Client: What is the target, and where does the binder sit?

Consultant: It is bacterial D-aminoacyl-tRNA deacylase, which removes D-amino acids from tRNA. The site spans a helix with acidic and hydrophobic side chains, a strand and a loop.

Client: The target sequence is MRLLIQRVTNATVTVDSERLGEISTGILALVGFGLEDTRDLPSSPVWKKMLDKVFHLRIFPDDEGRMNKSLVDITGDLMIISQFTLYADCKKGRRPSFTNACPPDVASFLFDTLLEDAHCQAPGHVATGRFGAMMELDFTNWGPVTIMLDSTTI

The starting minibinder is GKRKEKELKFGGLTIVLLKREKDGIIRMMFKVTFNNGKRDKEVTYFIKVKVKSEEEKEKAYREVAKELAKEFEKKFGVKVDEEKILDLIR

Folding the sequences together gives this model.
Amino acid sequence: MRLLIQRVTNATVTVDSERLGEISTGILALVGFGLEDTRDLPSSPVWKKMLDKVFHLRIFPDDEGRMNKSLVDITGDLMIISQFTLYADCKKGRRPSFTNACPPDVASFLFDTLLEDAHCQAPGHVATGRFGAMMELDFTNWGPVTIMLDSTTI
Amino acid sequence: GKRKEKELKFGGLTIVLLKREKDGIIRMMFKVTFNNGKRDKEVTYFIKVKVKSEEEKEKAYREVAKELAKEFEKKFGVKVDEEKILDLIR
Repeated sequence: MRLLIQRVTNATVTVDSERLGEISTGILALVGFGLEDTRDLPSSPVWKKMLDKVFHLRIFPDDEGRMNKSLVDITGDLMIISQFTLYADCKKGRRPSFTNACPPDVASFLFDTLLEDAHCQAPGHVATGRFGAMMELDFTNWGPVTIMLDSTTI
Repeated sequence: GKRKEKELKFGGLTIVLLKREKDGIIRMMFKVTFNNGKRDKEVTYFIKVKVKSEEEKEKAYREVAKELAKEFEKKFGVKVDEEKILDLIR
């Protein structure tokens, strides 16, 4: 499982010209699942570890401007967006391959489970888009701060 | 908190509720799909309420059902009876 997280001042998600969600200061999390991610992944220790990083990584400034605050410390918002292209294989030619991405039915199940578990821990507002849709994201990356989390190396 | 899953179908809407309650906090995730043969939409709503008693819980559920009924009419053009939404939440 892969998470690409960005520190944002705001984020919105739109599908077919309709706004589905909006957050203020917090994290935009793009999530993808790989071929080895089974329906049992949410029961594994690494699942909890990946979520704990989203909520507890100290990537927000304190009163002295040091990165000492987590999403929980600031009561920040969380937007979670499905992004299977985090499993793009770009090793051959100019066309990305997605053969390493999890099948849609398993990915949809894992994504829904992630939304449930994230909502249980979320300090602020939670928003999401539509799984498998063409989505438009509008956000300001604050910093910038962009962190890749991979369940195989975490 | 124990995970509970319930479903309501009404007027082309399918509303799936996942509810967890722990330490006086009730977290509700509503996955709403709409299909009327011309449109296919899905929206996910996240609602959190803090309650100190069963009386406060019932009042919060009625307020959530009222607000969701307004949202479903606005977003999907479907008038869902508040009492059906309330029965889903309970």

What are your answers based on?

Consultant: Every structure and binding outcome here is computed, not measured. Each candidate is compared with the reference, the best design so far.

Client: Would R3S, D40N, K41P and A60P together disrupt binding?

Consultant: Yes, severely, by prediction. No reliable pose emerges. In the starting binder, Arg3 and Lys41 form salt bridges with target Glu116 and Glu18, Asp40 grazes target Arg130, and Ala60 makes no lasting contact. Both bridging charges go, and prolines may distort a strand and a helix, but the effects cannot be separated.

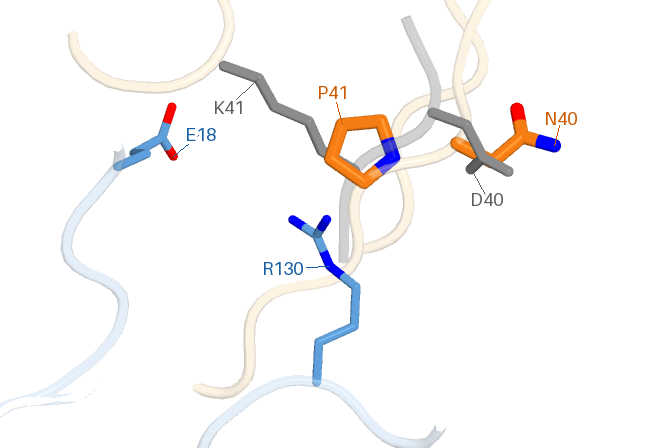
K41P and D40N, overlaid on the reference pose near target Glu18 and Arg130, with old side chains gray, new ones orange and target residues blue. Here and below, any dashes link polar atoms that lie close in one sampled model; the text counts only contacts that most of the models share.

Client: Is binding worse or better with M29R and T44H?

Consultant: Worse, as modelled. Binder Met29 lies against target Leu115 and Glu116. Arginine keeps Leu115 and adds a salt bridge and a backbone hydrogen bond to target Asp112, while His44 touches target Thr128 as threonine does. However, binder Leu18 leaves Glu116, and binder Lys75 loses its bridge to target Glu18. Those losses may outweigh the gains.

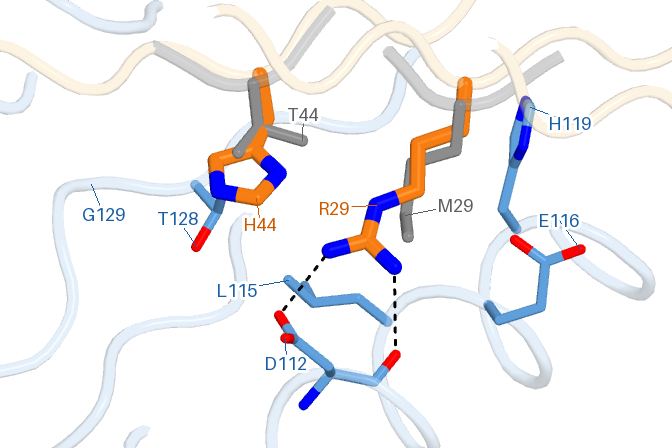
M29R and T44H near target Asp112, Leu115, Glu116 and Thr128.

Client: Does R27Q weaken or strengthen the grip?

Consultant: It greatly weakens the predicted grip, leaving no trustworthy pose. Arg27, on the binder's third strand, rests against target His119 and Cys120 and hydrogen-bonds to the His119 backbone. Glutamine is shorter and neutral, but the contacts do not explain so large a drop.

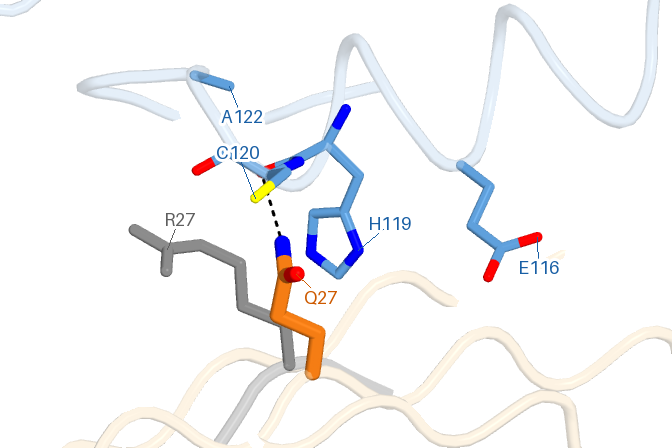
R27Q beside target His119 and Cys120.

Client: How does the candidate with L18K and V43I rank?

Consultant: Above the reference in predicted binding, so both substitutions carry forward. Binder Lys18 preserves leucine's packing on target Glu116 and adds a salt bridge. Binder Ile43, one carbon larger than valine, settles against target Leu20, which valine only brushes. Binder Asp40 also gains a backbone hydrogen bond to target Arg130. Either substitution could account for the gain.

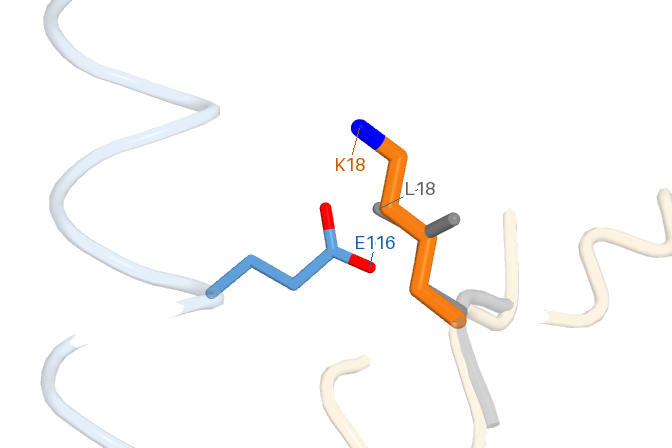
L18K beside target Glu116.

Client: Would K75R disrupt binding?

Consultant: No, it enhances predicted binding and joins the reference. From the binder's first helix, Lys75 forms a salt bridge with target Glu18 and a hydrogen bond to the target Arg19 backbone. Arginine keeps both and also packs against Glu18, plausibly thanks to its broad, flat tip. The backbone bond to target Arg130 shifts from binder Asp40 to Glu42.

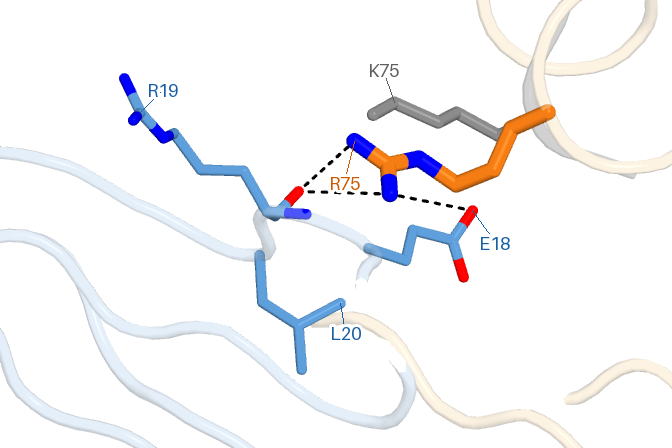
K75R near target Glu18, Arg19 and Leu20.

Client: Is binding worse or better with R3P, R20E, K31F and F46I?

Consultant: Far worse in the prediction, with no dependable pose. In the reference, binder Arg3 pairs with target Glu116 and Asp117, binder Arg20 touches target Cys120, and binder Lys31 pairs with target Asp112. Binder Phe46 nestles among target Leu115, His119, Val126, Ala127 and Thr128. Removing three positive charges beside an acidic helix and shrinking that central side chain could each do harm.

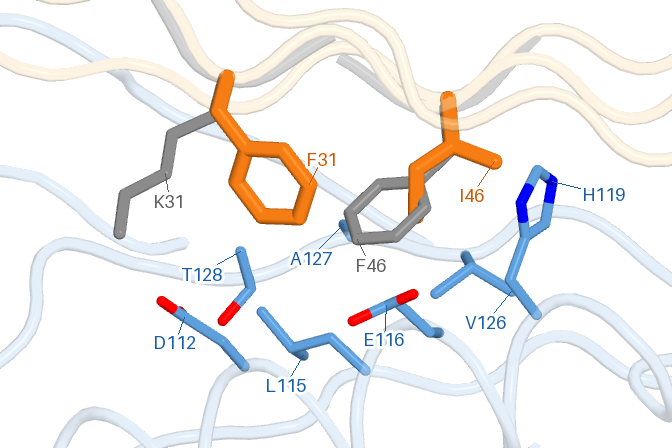
F46I and K31F, overlaid on the reference pose near target Asp112, Leu115, His119 and Val126.

Client: Do R20K, R27Q and R75A weaken or strengthen the grip?

Consultant: They weaken it sharply in the model, and the pose becomes uncertain. Lysine retains the charge of binder Arg20, beside target Cys120, but alanine cannot reach target Glu18 and Arg19 as Arg75 does. R27Q, beside target His119, is already damaging alone, so the others' share is unknown.

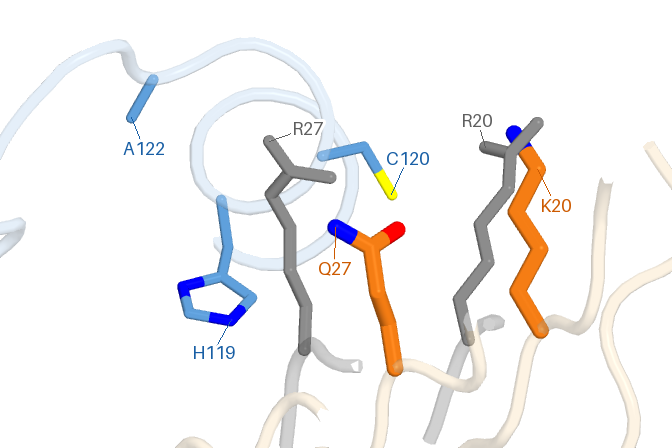
R27Q and R20K near target His119 and Cys120.

Client: Where does the candidate with K18N, M29Y and E42D rank?

Consultant: Far below the reference, with no credible pose predicted. Asparagine gives up the charge that binder Lys18 offers target Glu116. Tyrosine may be too rigid where Met29 fits against target Leu115 and Glu116, and aspartate shortens binder Glu42, which lies along target Arg130. No single cause stands out.

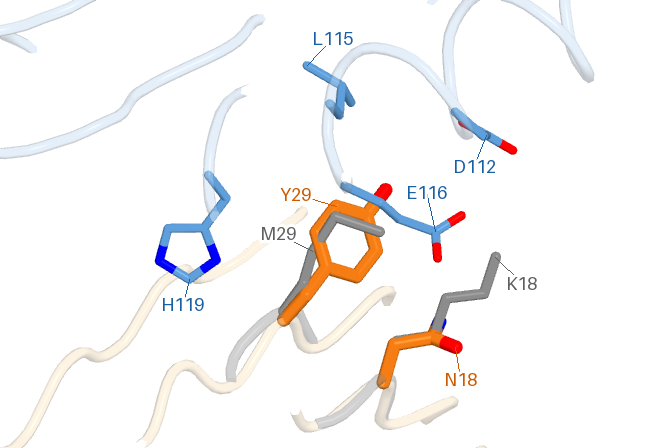
M29Y and K18N, overlaid on the reference pose near target Leu115 and Glu116.

Client: Would R20K, E42L, F46V and K48R disrupt binding?

Consultant: Yes, the predicted loss is large, and the binder has no convincing placement. In the reference, its Arg20 meets target Cys120, its Glu42 meets Arg130, and its Lys48 hydrogen-bonds to the Pro123 backbone. Both lysine–arginine exchanges preserve charge, while Leu42 removes one. Valine probably underfills the space binder Phe46 occupies, though that substitution is not isolated.

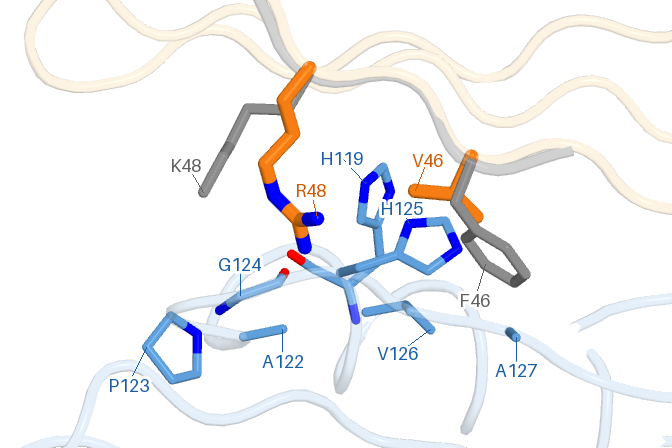
F46V and K48R, overlaid on the reference pose near target His119, Pro123 and Val126.

Client: Is binding worse or better with K31N?

Consultant: Worse, by prediction. Lys31, on the binder's third strand, forms a salt bridge with target Asp112, whereas the shorter, neutral asparagine holds no lasting contact. Binder Arg3 also stops packing on target Glu116. At target Arg130, binder Asp40 takes over Glu42's backbone bond and adds a salt bridge, which apparently fails to compensate.

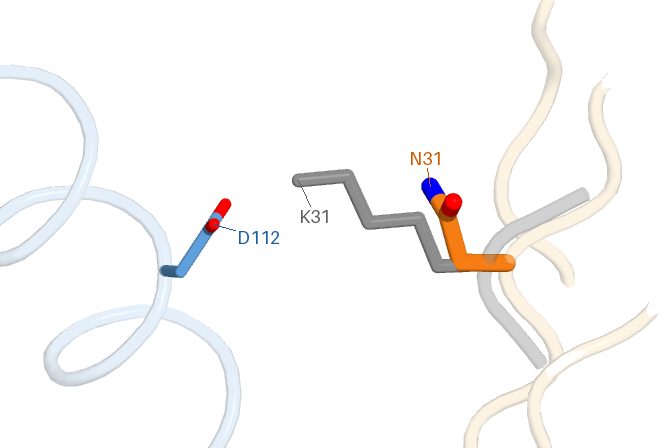
K31N beside target Asp112.

Client: Do R27Q, K41M, E42L and F46W weaken or strengthen the grip?

Consultant: They are predicted to weaken it greatly, with no reliable pose. Binder Lys41 only skims target Glu18 and Arg130 in the reference, while Glu42 bonds to Arg130. Tryptophan might crowd the space binder Phe46 fills beside target Leu115 and His119, but R27Q could explain the drop by itself.

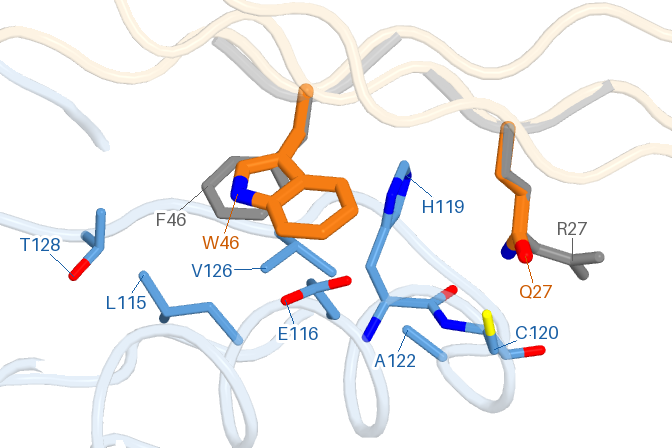
F46W and R27Q, overlaid on the reference pose near target Leu115, His119 and Cys120.

Client: How does the candidate with G12D, R27N and T44I rank?

Consultant: Above the reference, as computed, and all three carry forward. Binder loop position 12 makes no lasting contact either way, and Ile44 keeps threonine's packing on target Thr128. Asn27 still touches target His119 and Cys120 but lacks arginine's hydrogen bond. Instead, binder Met28 and Ile47 gain backbone hydrogen bonds to His119, and binder Arg20 reaches target Glu116. Binder Arg3 loses Glu116, and Glu42 loses its backbone bond to target Arg130.

Client: Why would asparagine differ from glutamine?

Consultant: Its shorter side chain might let His119 approach the binder's backbone. That is an inference, since three substitutions arrive together.

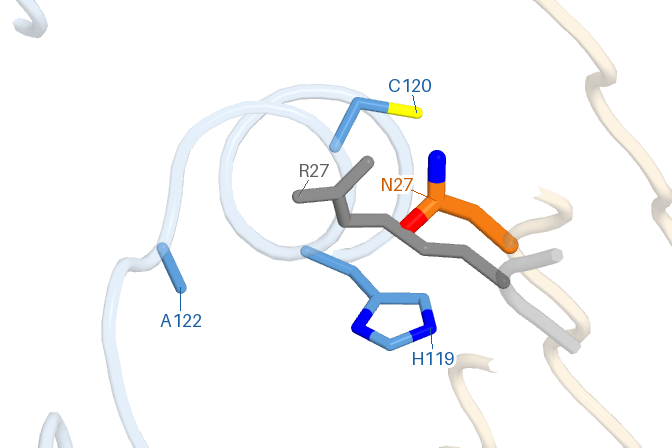
R27N beside target His119 and Cys120.

Client: Would M28Y and F46K disrupt binding?

Consultant: Yes, heavily, in the model, and no pose is convincing. Binder Met28 binds target His119 through its backbone, which tyrosine could in principle preserve. Lysine replaces the Phe46 ring with a charge beside target Leu115 and Val126, making it the likelier cause, though unproven.

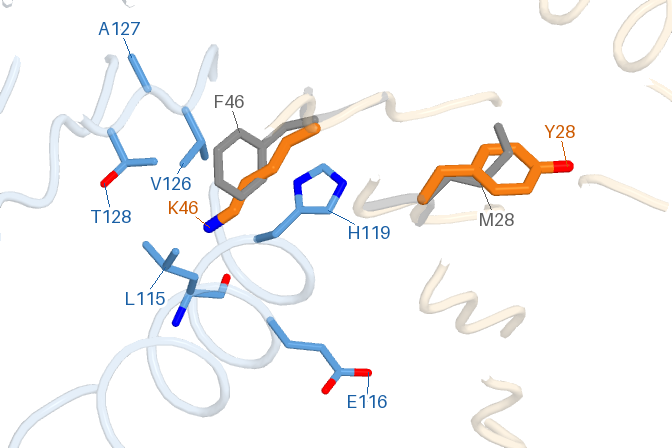
F46K and M28Y, overlaid on the reference pose near target Leu115, His119 and Val126.

Client: Is binding worse or better with I47T and R75M?

Consultant: Much worse, by prediction. Binder Thr47 retains isoleucine's backbone bond to target His119. Met75, however, only grazes target Glu18, losing arginine's salt bridge and its bond to the target Arg19 backbone. Binder Arg20 and Asn27 also lose packing on target Glu116 and His119, respectively. The contacts point toward R75M, although I47T may contribute.

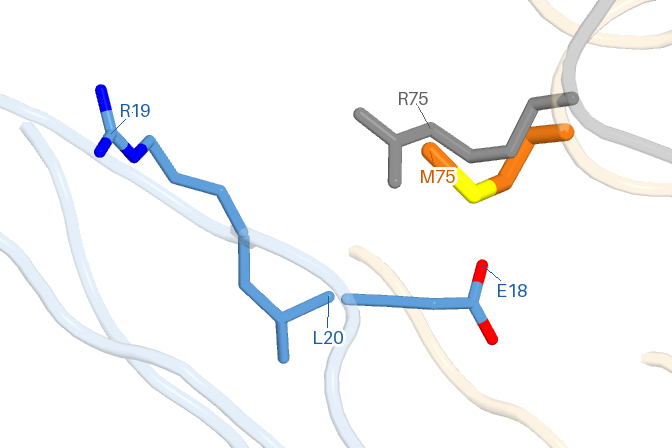
R75M near target Glu18, Arg19 and Leu20.

Client: Do K22E, D40E, E42V and K84L weaken or strengthen the grip?

Consultant: They strengthen the predicted grip, and all are kept. Binder positions 22 and 84 make no lasting target contact before or after. Glu40 loses aspartate's salt bridge to target Arg130, while Val42 keeps packing on Arg130 and restores the backbone hydrogen bond. Valine favors strands and may steady this edge, but the credit cannot be assigned.

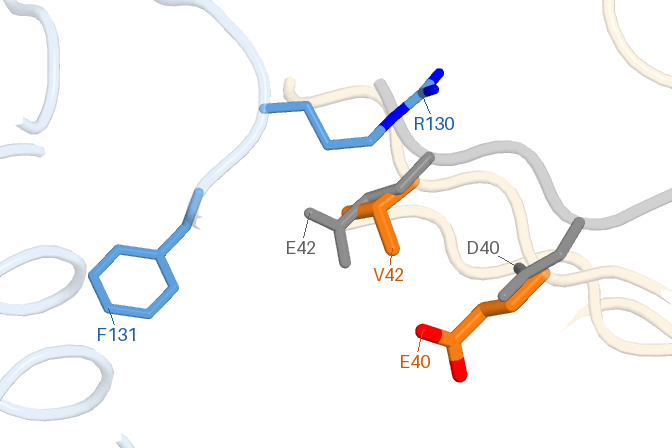
E42V and D40E near target Arg130 and Phe131.

Client: Which design is best overall?

Consultant: That last candidate, with a confident modelled interface and far better predicted binding than the start. It carries G12D, L18K, K22E, R27N, D40E, E42V, V43I, T44I, K75R and K84L.

Its sequence is GKRKEKELKFGDLTIVLKKREEDGIINMMFKVTFNNGKREKVIIYFIKVKVKSEEEKEKAYREVAKELAKEFEKRFGVKVDEELILDLIR

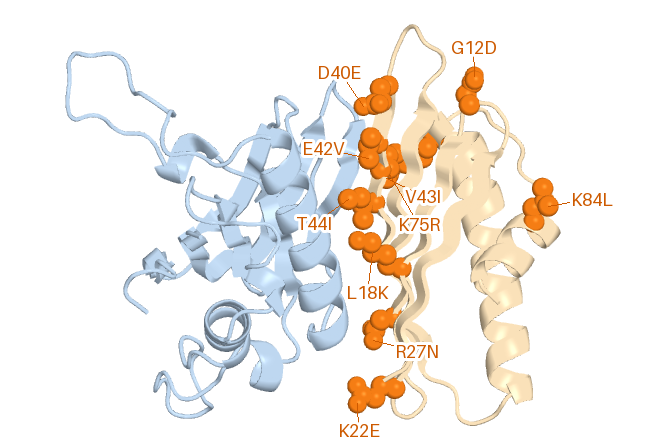
The final complex, with the target pale blue, the binder pale orange and changed side chains as orange spheres.

Client: What does this target want from a binder?

Consultant: The predictions favor positive side chains at binder positions 3, 18, 20 and 31, facing target Asp112, Glu116 and Asp117, and arginine at 75, facing target Glu18 and Arg19. Single substitutions support Lys31 and Arg75 most directly.

They also favor nonpolar packing: binder Phe46 in the patch around target Leu115 and Val126, Met29 on Leu115, Ile43 on Leu20 and Ile44 on Thr128. Binder Asn27 sits against target His119 and Cys120, while the backbones of binder residues 28 and 47 hold His119 and that of Val42 holds Arg130.

They disfavor glutamine at 27 and asparagine at 31. Neutralizing position 75, replacing Phe46 and placing prolines in strands or helices also look unfavorable, though those appear only alongside other substitutions.